User: Which surface of the target, a DUF6941 family protein from Micrococcus luteus, does this antibody Fv cover?

Target: MENSSPQEPVLDYAFLAEYARVEGNSLTAVGASFTLLEVPSLPLSTTIYVAGRFRAPEHGDPFAVTVTAGKADDEAAISMSATFDPKTAMHPYRDRVGITFAVGLPVQLATTGLKQISILIDDQPARDLYFEVMGPDAAAE

Starting Fv: VH: EVHLLESGGNLVQPGGSLRLSCAASGFNIDDSYMSWVRQAPGKGLEWVSGVSGGDKYKDYADAVKGRFTITRDNSKNTLYLQMNSLRAEDTAIYYCAKIEKDFGDQPTMSWGQGTLVTVSS VL: DIQMTQSPSSLSASVGDRVTITCQASQDVYFQLAWYQQKPGKAPELRIYDADRLDTGVPSRFSGSGSGTDFTFTISSLQPEDIATYYCQQLRQIPYTFGPGTKVDIK

Advisor: Mostly a stretch of beta strands. VL lies over the largely polar region around Glu18, Tyr19, Arg21 and Tyr49, while VH reaches a hydrophobic patch around Val65, Met80 and Phe84 and extends toward Ala77 and Gln108. All structures and binding effects here are computed predictions, not measurements. Numbering runs sequentially along each chain; binder residues carry VH or VL, and the others belong to the target.

User: Does the VH Lys56Arg + Asp105Gly candidate retain less affinity than the starting design?

Advisor: Yes, it is predicted to retain less. VH Lys56 hydrogen-bonds to the Ala77 backbone, whereas arginine only rests against Glu75 and Ala77. VH Asp105 has no steady contact, and glycine there gains a backbone hydrogen bond with Ala102. Either edit could be responsible, and the starting design remains the current lead.

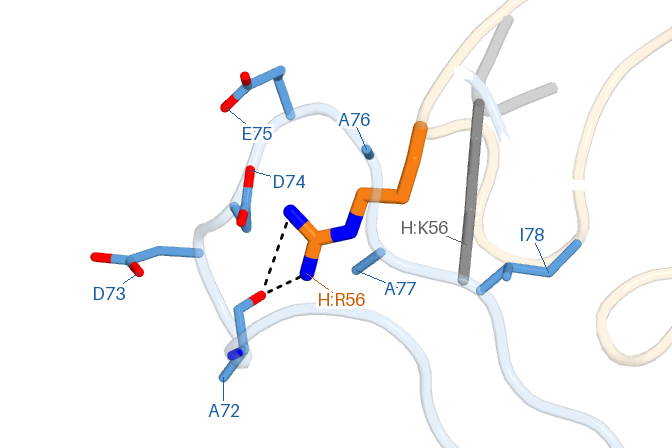
VH Lys56Arg near target Glu75 and Ala77, with the old side chain gray, the new one orange and target residues blue. Throughout, dashed lines are the polar contacts of just the one model drawn; only those that persist from model to model count as bonds in the text.

User: Does VH Gly104Ile hurt binding?

Advisor: No, it is predicted to help. Glycine offers only a backbone hydrogen bond with Ala102. Isoleucine packs against Val22 and Phe84, while neighboring VH Phe103 takes over the Ala102 bond. The branched side chain probably fills hydrophobic space that glycine leaves empty. This candidate becomes the current lead.

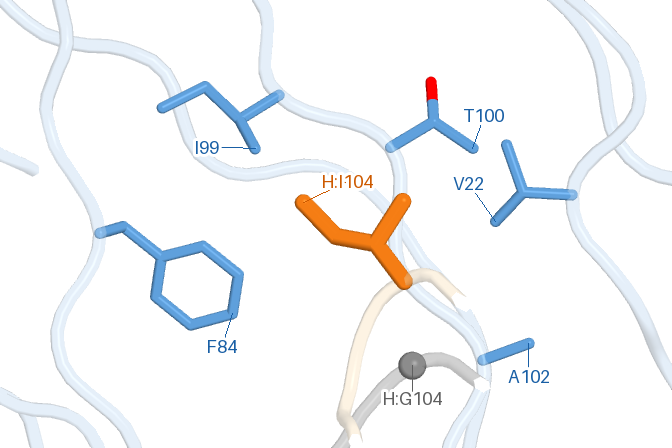
VH Gly104Ile with target Val22, Phe84 and Ala102.

User: Can VL Ile94Ser be regarded as beneficial?

Advisor: No, the prediction is detrimental. Both residues touch Ser45 and pair with its backbone, and serine adds a hydrogen bond there. Farther away, however, VH Phe103 loses its Ala102 bond and VH Ile104 leaves Val22. The smaller side chain may let the Fv settle differently.

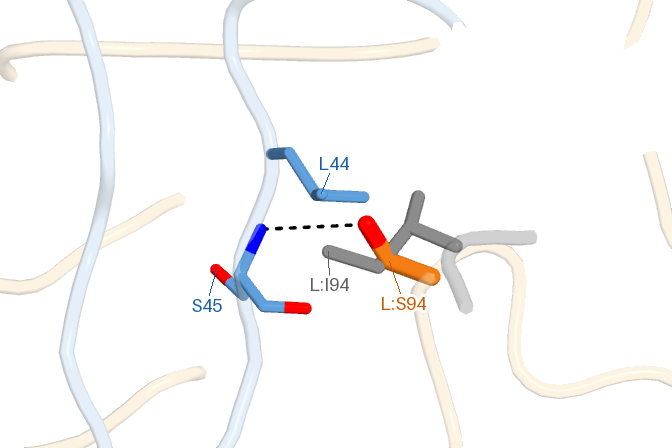
VL Ile94Ser beside target Leu44 and Ser45, with the old binder superimposed on the new pose.

User: Tell me if VL Asp52Leu compromises binding.

Advisor: Yes, modelled binding is compromised. Aspartate forms a salt bridge with Arg21, while leucine finds no lasting contact. VL Asp50 and VL Phe31 also lose hold of Arg21, suggesting that the negative charge helps position this arginine for its other partners.

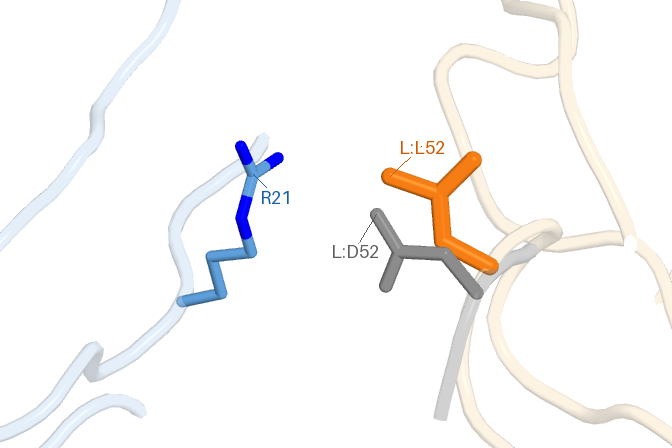
VL Asp52Leu with target Arg21.

User: How should VH Tyr57Met + Gln106Val rank against the current lead?

Advisor: Far below it in predicted binding. Methionine keeps the tyrosine's Ile78 contact but loses Gln108 and the hydrogen bond to the Pro106 backbone. VH Gln106 hydrogen-bonds to Tyr49 and the Ala20 backbone; valine, short and nonpolar, does neither and just grazes Tyr19. Both sites lose polar contacts, so the cost cannot be assigned to one.

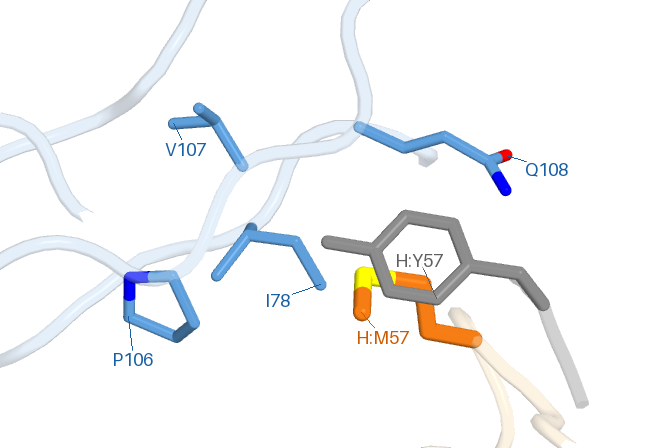
VH Tyr57Met with target Ile78, Pro106 and Gln108.

User: How's binding affected by VH Phe103His + VL Phe31Ile?

Advisor: Very negatively in the prediction, with no reliable bound arrangement emerging. In the current lead, VH Phe103 nestles among Val65, Val67, Met80, Phe84 and Val103, and VL Phe31 lies against Tyr19 and Arg21. Polar histidine may suit that greasy patch poorly, and isoleucine lacks a flat aromatic face, but their effects are not separated.

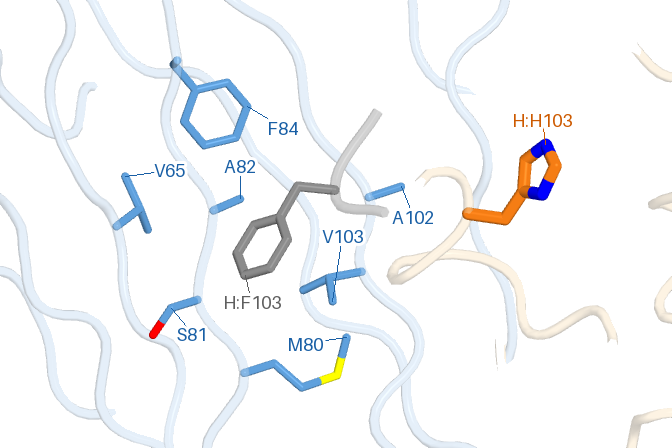
VH Phe103His among target Val65, Met80, Phe84 and Val103, with the variant overlaid on the earlier design's pose.

User: Does VH Tyr57Phe leave less affinity than the current lead has?

Advisor: No, predicted affinity is about the same. Removing the hydroxyl gives up the hydrogen bond to the Pro106 backbone, and the Ile78 contact goes too, but the ring still meets Gln108. The hydroxyl seems dispensable here. The current lead stays.

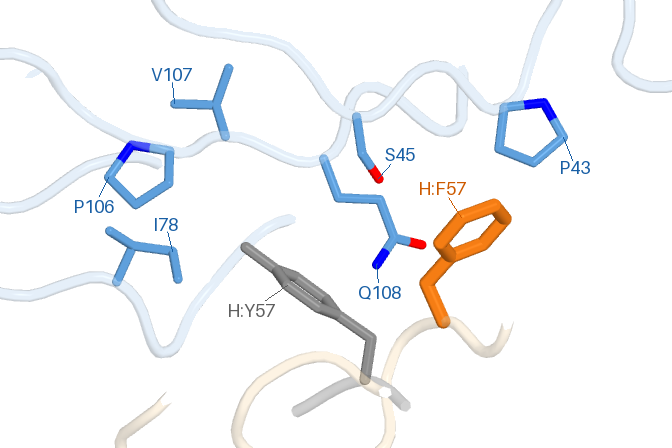
VH Tyr57Phe near target Ile78, Pro106 and Gln108.

User: Does VH Gln106Met + VL Gln32Tyr hurt binding?

Advisor: Yes, it is predicted to hurt severely, and the candidate's placement on the target is uncertain. Both glutamines hydrogen-bond to Tyr49 in the current lead, with VH Gln106 also reaching the Ala20 backbone. Replacing both amides plausibly dismantles this polar network, though the pair does not show which matters more.

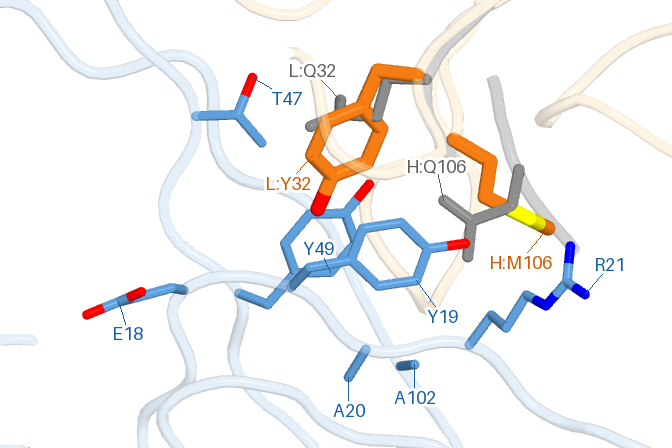
VH Gln106Met + VL Gln32Tyr around target Tyr19, Ala20 and Tyr49, with the variant overlaid on the earlier design's pose.

User: Is VL Tyr30Asn beneficial for engaging the target?

Advisor: No, it is expected to be detrimental. Tyrosine hydrogen-bonds to Glu18 and lies across Glu18, Tyr19 and Val30. Asparagine keeps only Tyr19 and Val30, probably for lack of reach. VL Arg92 trades its bond to the Glu18 backbone for a salt bridge, which apparently does not compensate.

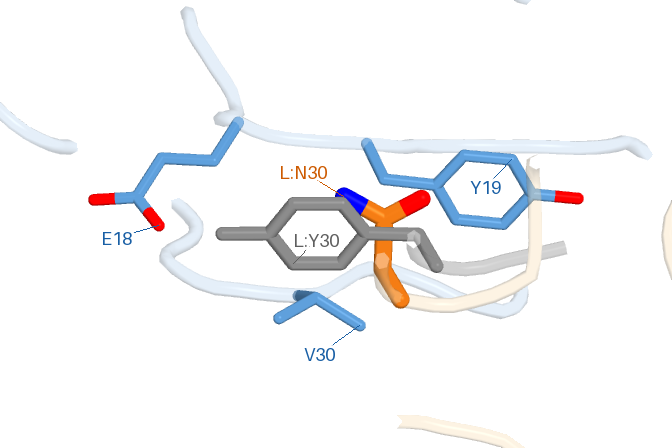
VL Tyr30Asn with target Glu18, Tyr19 and Val30.

User: Tell me whether VH Gly54Asn compromises binding.

Advisor: It doesn't; it strengthens predicted binding. Glycine makes no consistent contact, whereas asparagine hydrogen-bonds to the Ala77 backbone, and VH Tyr57 gains a bond to the Ala76 backbone. A small amide seems well suited to the backbone exposed where this loop meets a strand. The edit joins VH Gly104Ile in the current lead.

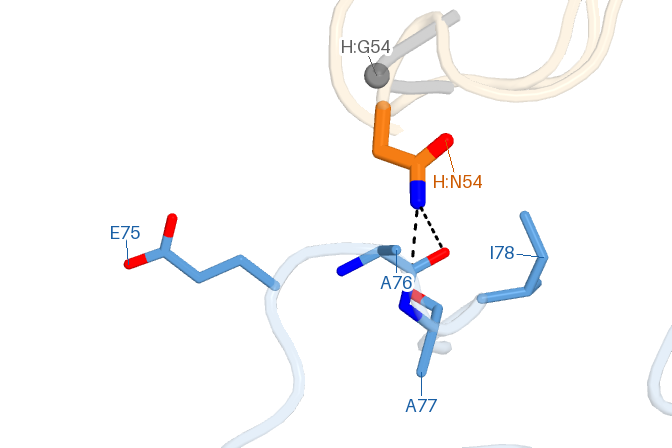
VH Gly54Asn beside target Ala76 and Ala77.

User: Where should VH Gln106Asn rank against the current lead?

Advisor: Far below it in computed binding. Asparagine still hydrogen-bonds to Tyr49 and adds a bond to Tyr19, but loses the Ala20 backbone bond and the packing against Arg21. The amide is the same and the side chain one carbon shorter, so glutamine's reach appears crucial.

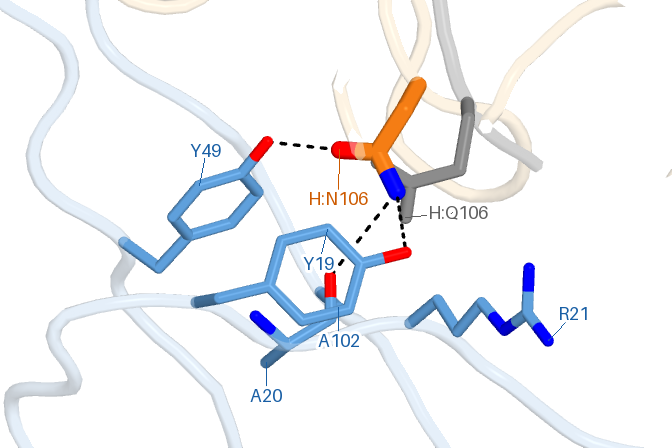
VH Gln106Asn with target Tyr19, Ala20, Arg21 and Tyr49.

User: How's binding affected by VL Arg53His?

Advisor: Negatively, according to the prediction. Arginine hydrogen-bonds to the Val22 backbone despite sitting near the like-charged Arg21. Histidine only brushes Arg21 and Glu23. The lost bond seems to outweigh any relief from charge repulsion.

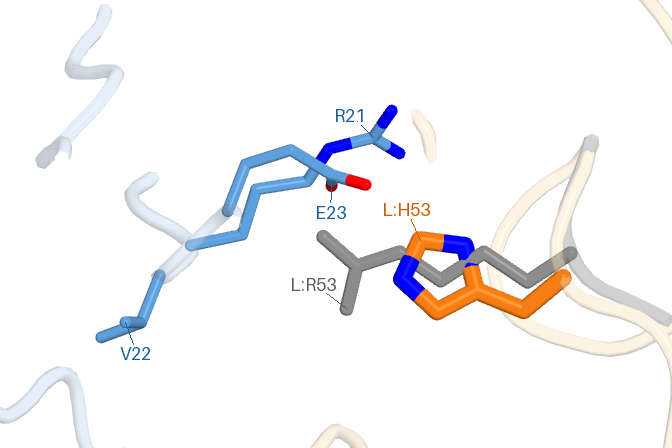
VL Arg53His near target Arg21, Val22 and Glu23.

User: Does the VL Tyr30Lys candidate retain less affinity than the current lead?

Advisor: Yes, its expected affinity is lower. Lysine still touches Glu18, Tyr19 and Val30 and replaces the Glu18 hydrogen bond with a salt bridge, while VL Arg92 loses contacts with Thr47. Since asparagine also falls short, tyrosine's broad, rigid ring may matter more than complementary charge.

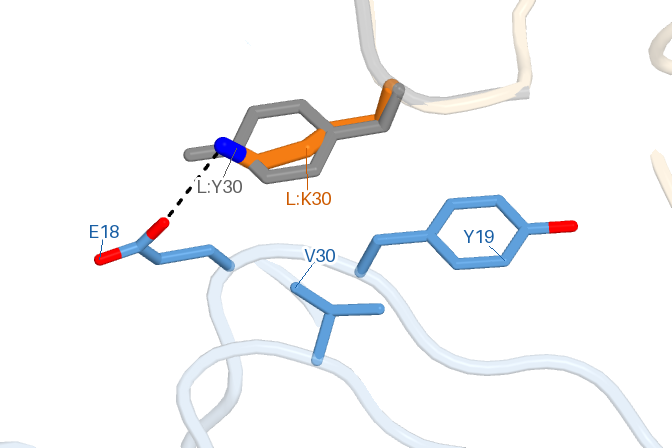
VL Tyr30Lys with target Glu18, Tyr19 and Val30.

User: Does VH Tyr57Gln + Lys101Ile hurt binding?

Advisor: No, it is predicted to help. Glutamine gives up the tyrosine's Ala76 bond but keeps Ile78 and Gln108, adds Val107, and hydrogen-bonds to the Pro106 and Gln108 backbones. Isoleucine touches Pro106 as well as the lysine's partner Met80, a nonpolar setting that plausibly suits it. The bond to the Ala77 backbone passes from VH Asn54 to VH Ser52. Neither edit can be credited alone, and both enter the current lead.

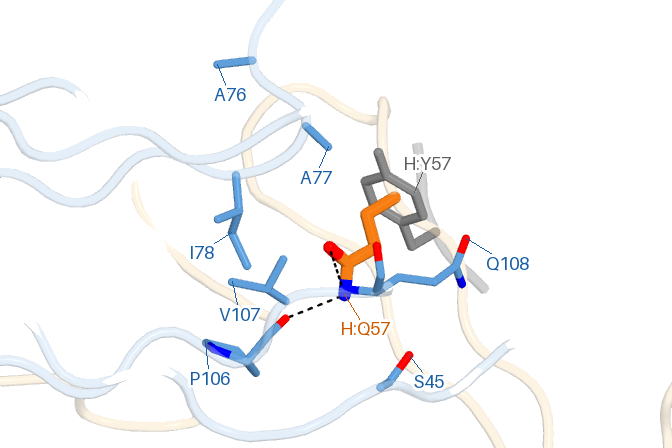
VH Tyr57Gln with target Ile78, Pro106, Val107 and Gln108.

User: Can VL Arg92Lys be considered beneficial?

Advisor: No, it is inconsequential in the prediction. Lysine drops the arginine's hydrogen bond to the Glu18 backbone but preserves the main-chain bonds to Thr47. This position seems to work mainly through its backbone. The current lead keeps arginine.

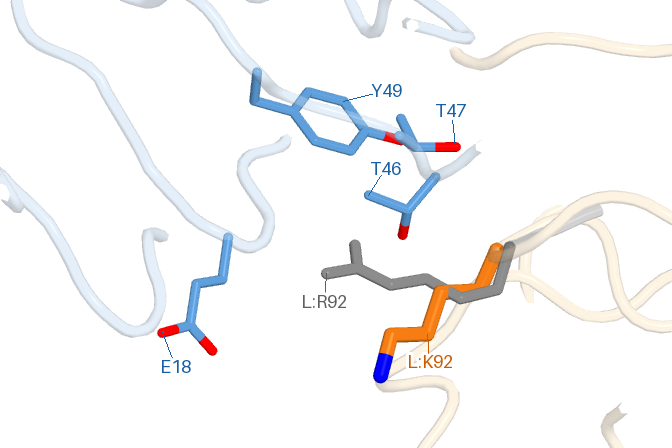
VL Arg92Lys near target Glu18 and Thr47.

User: Tell me if VL Gln32Tyr alone compromises binding.

Advisor: Yes, predicted binding is compromised. Tyrosine still packs against Tyr19, Thr47 and Tyr49, but swaps the glutamine's hydrogen bonds with Thr47 and Tyr49 for one to the Glu18 backbone. The amide probably fits this site better. The loss is milder than when paired with VH Gln106Met, hinting that methionine adds to the damage, although the lead differs between those comparisons.

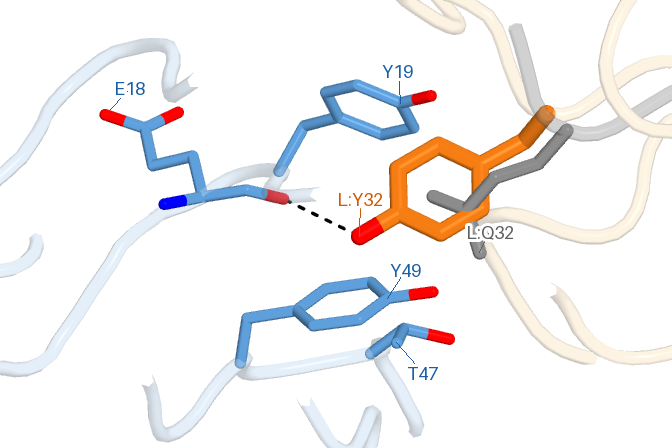
VL Gln32Tyr with target Glu18, Tyr19, Thr47 and Tyr49.

User: Which design comes out best, and what does this target want from a binder?

Advisor: The best carries VH Gly54Asn + Tyr57Gln + Lys101Ile + Gly104Ile, with VL unchanged. It is predicted to bind far better than the starting design, through a confidently modelled interface.

Final Fv: VH: EVHLLESGGNLVQPGGSLRLSCAASGFNIDDSYMSWVRQAPGKGLEWVSGVSGNDKQKDYADAVKGRFTITRDNSKNTLYLQMNSLRAEDTAIYYCAKIEIDFIDQPTMSWGQGTLVTVSS VL: DIQMTQSPSSLSASVGDRVTITCQASQDVYFQLAWYQQKPGKAPELRIYDADRLDTGVPSRFSGSGSGTDFTFTISSLQPEDIATYYCQQLRQIPYTFGPGTKVDIK

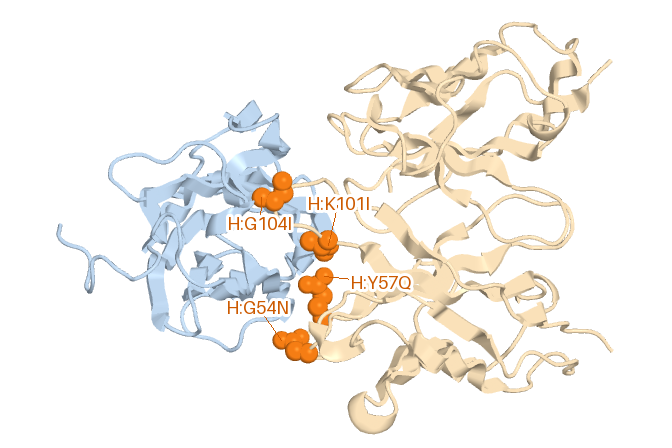
The whole final complex, with the target pale blue, the binder pale orange and side chains that differ from the start as orange spheres.

The predictions favor hydrophobic side chains over the target's nonpolar patch: VH Phe103 among Val65, Met80 and Phe84, and VH Ile104 against Val22 and Phe84. Nearby they favor small polar groups that can reach exposed backbone, such as VH Asn54, which bonds to Ala76 in the final design. VH Gln57 and VH Ile101 are supported as a pair.

Around Tyr19 and Tyr49, they favor glutamine at VH 106 and VL 32, with tyrosine at VL 30. Arg21 is best met by acidic VL Asp52 alongside VL Asp50, while VL Arg53 reaches the Val22 backbone. VL Ile94 is preferred to serine beside Ser45, and VL 92 accepts arginine or lysine.

They disfavor shortening VH Gln106, removing the charge at VL 52, and replacing VH Phe103 and VL Phe31 together. Above all, avoid giving up a well-fitted side chain merely to gain a hydrogen bond or salt bridge.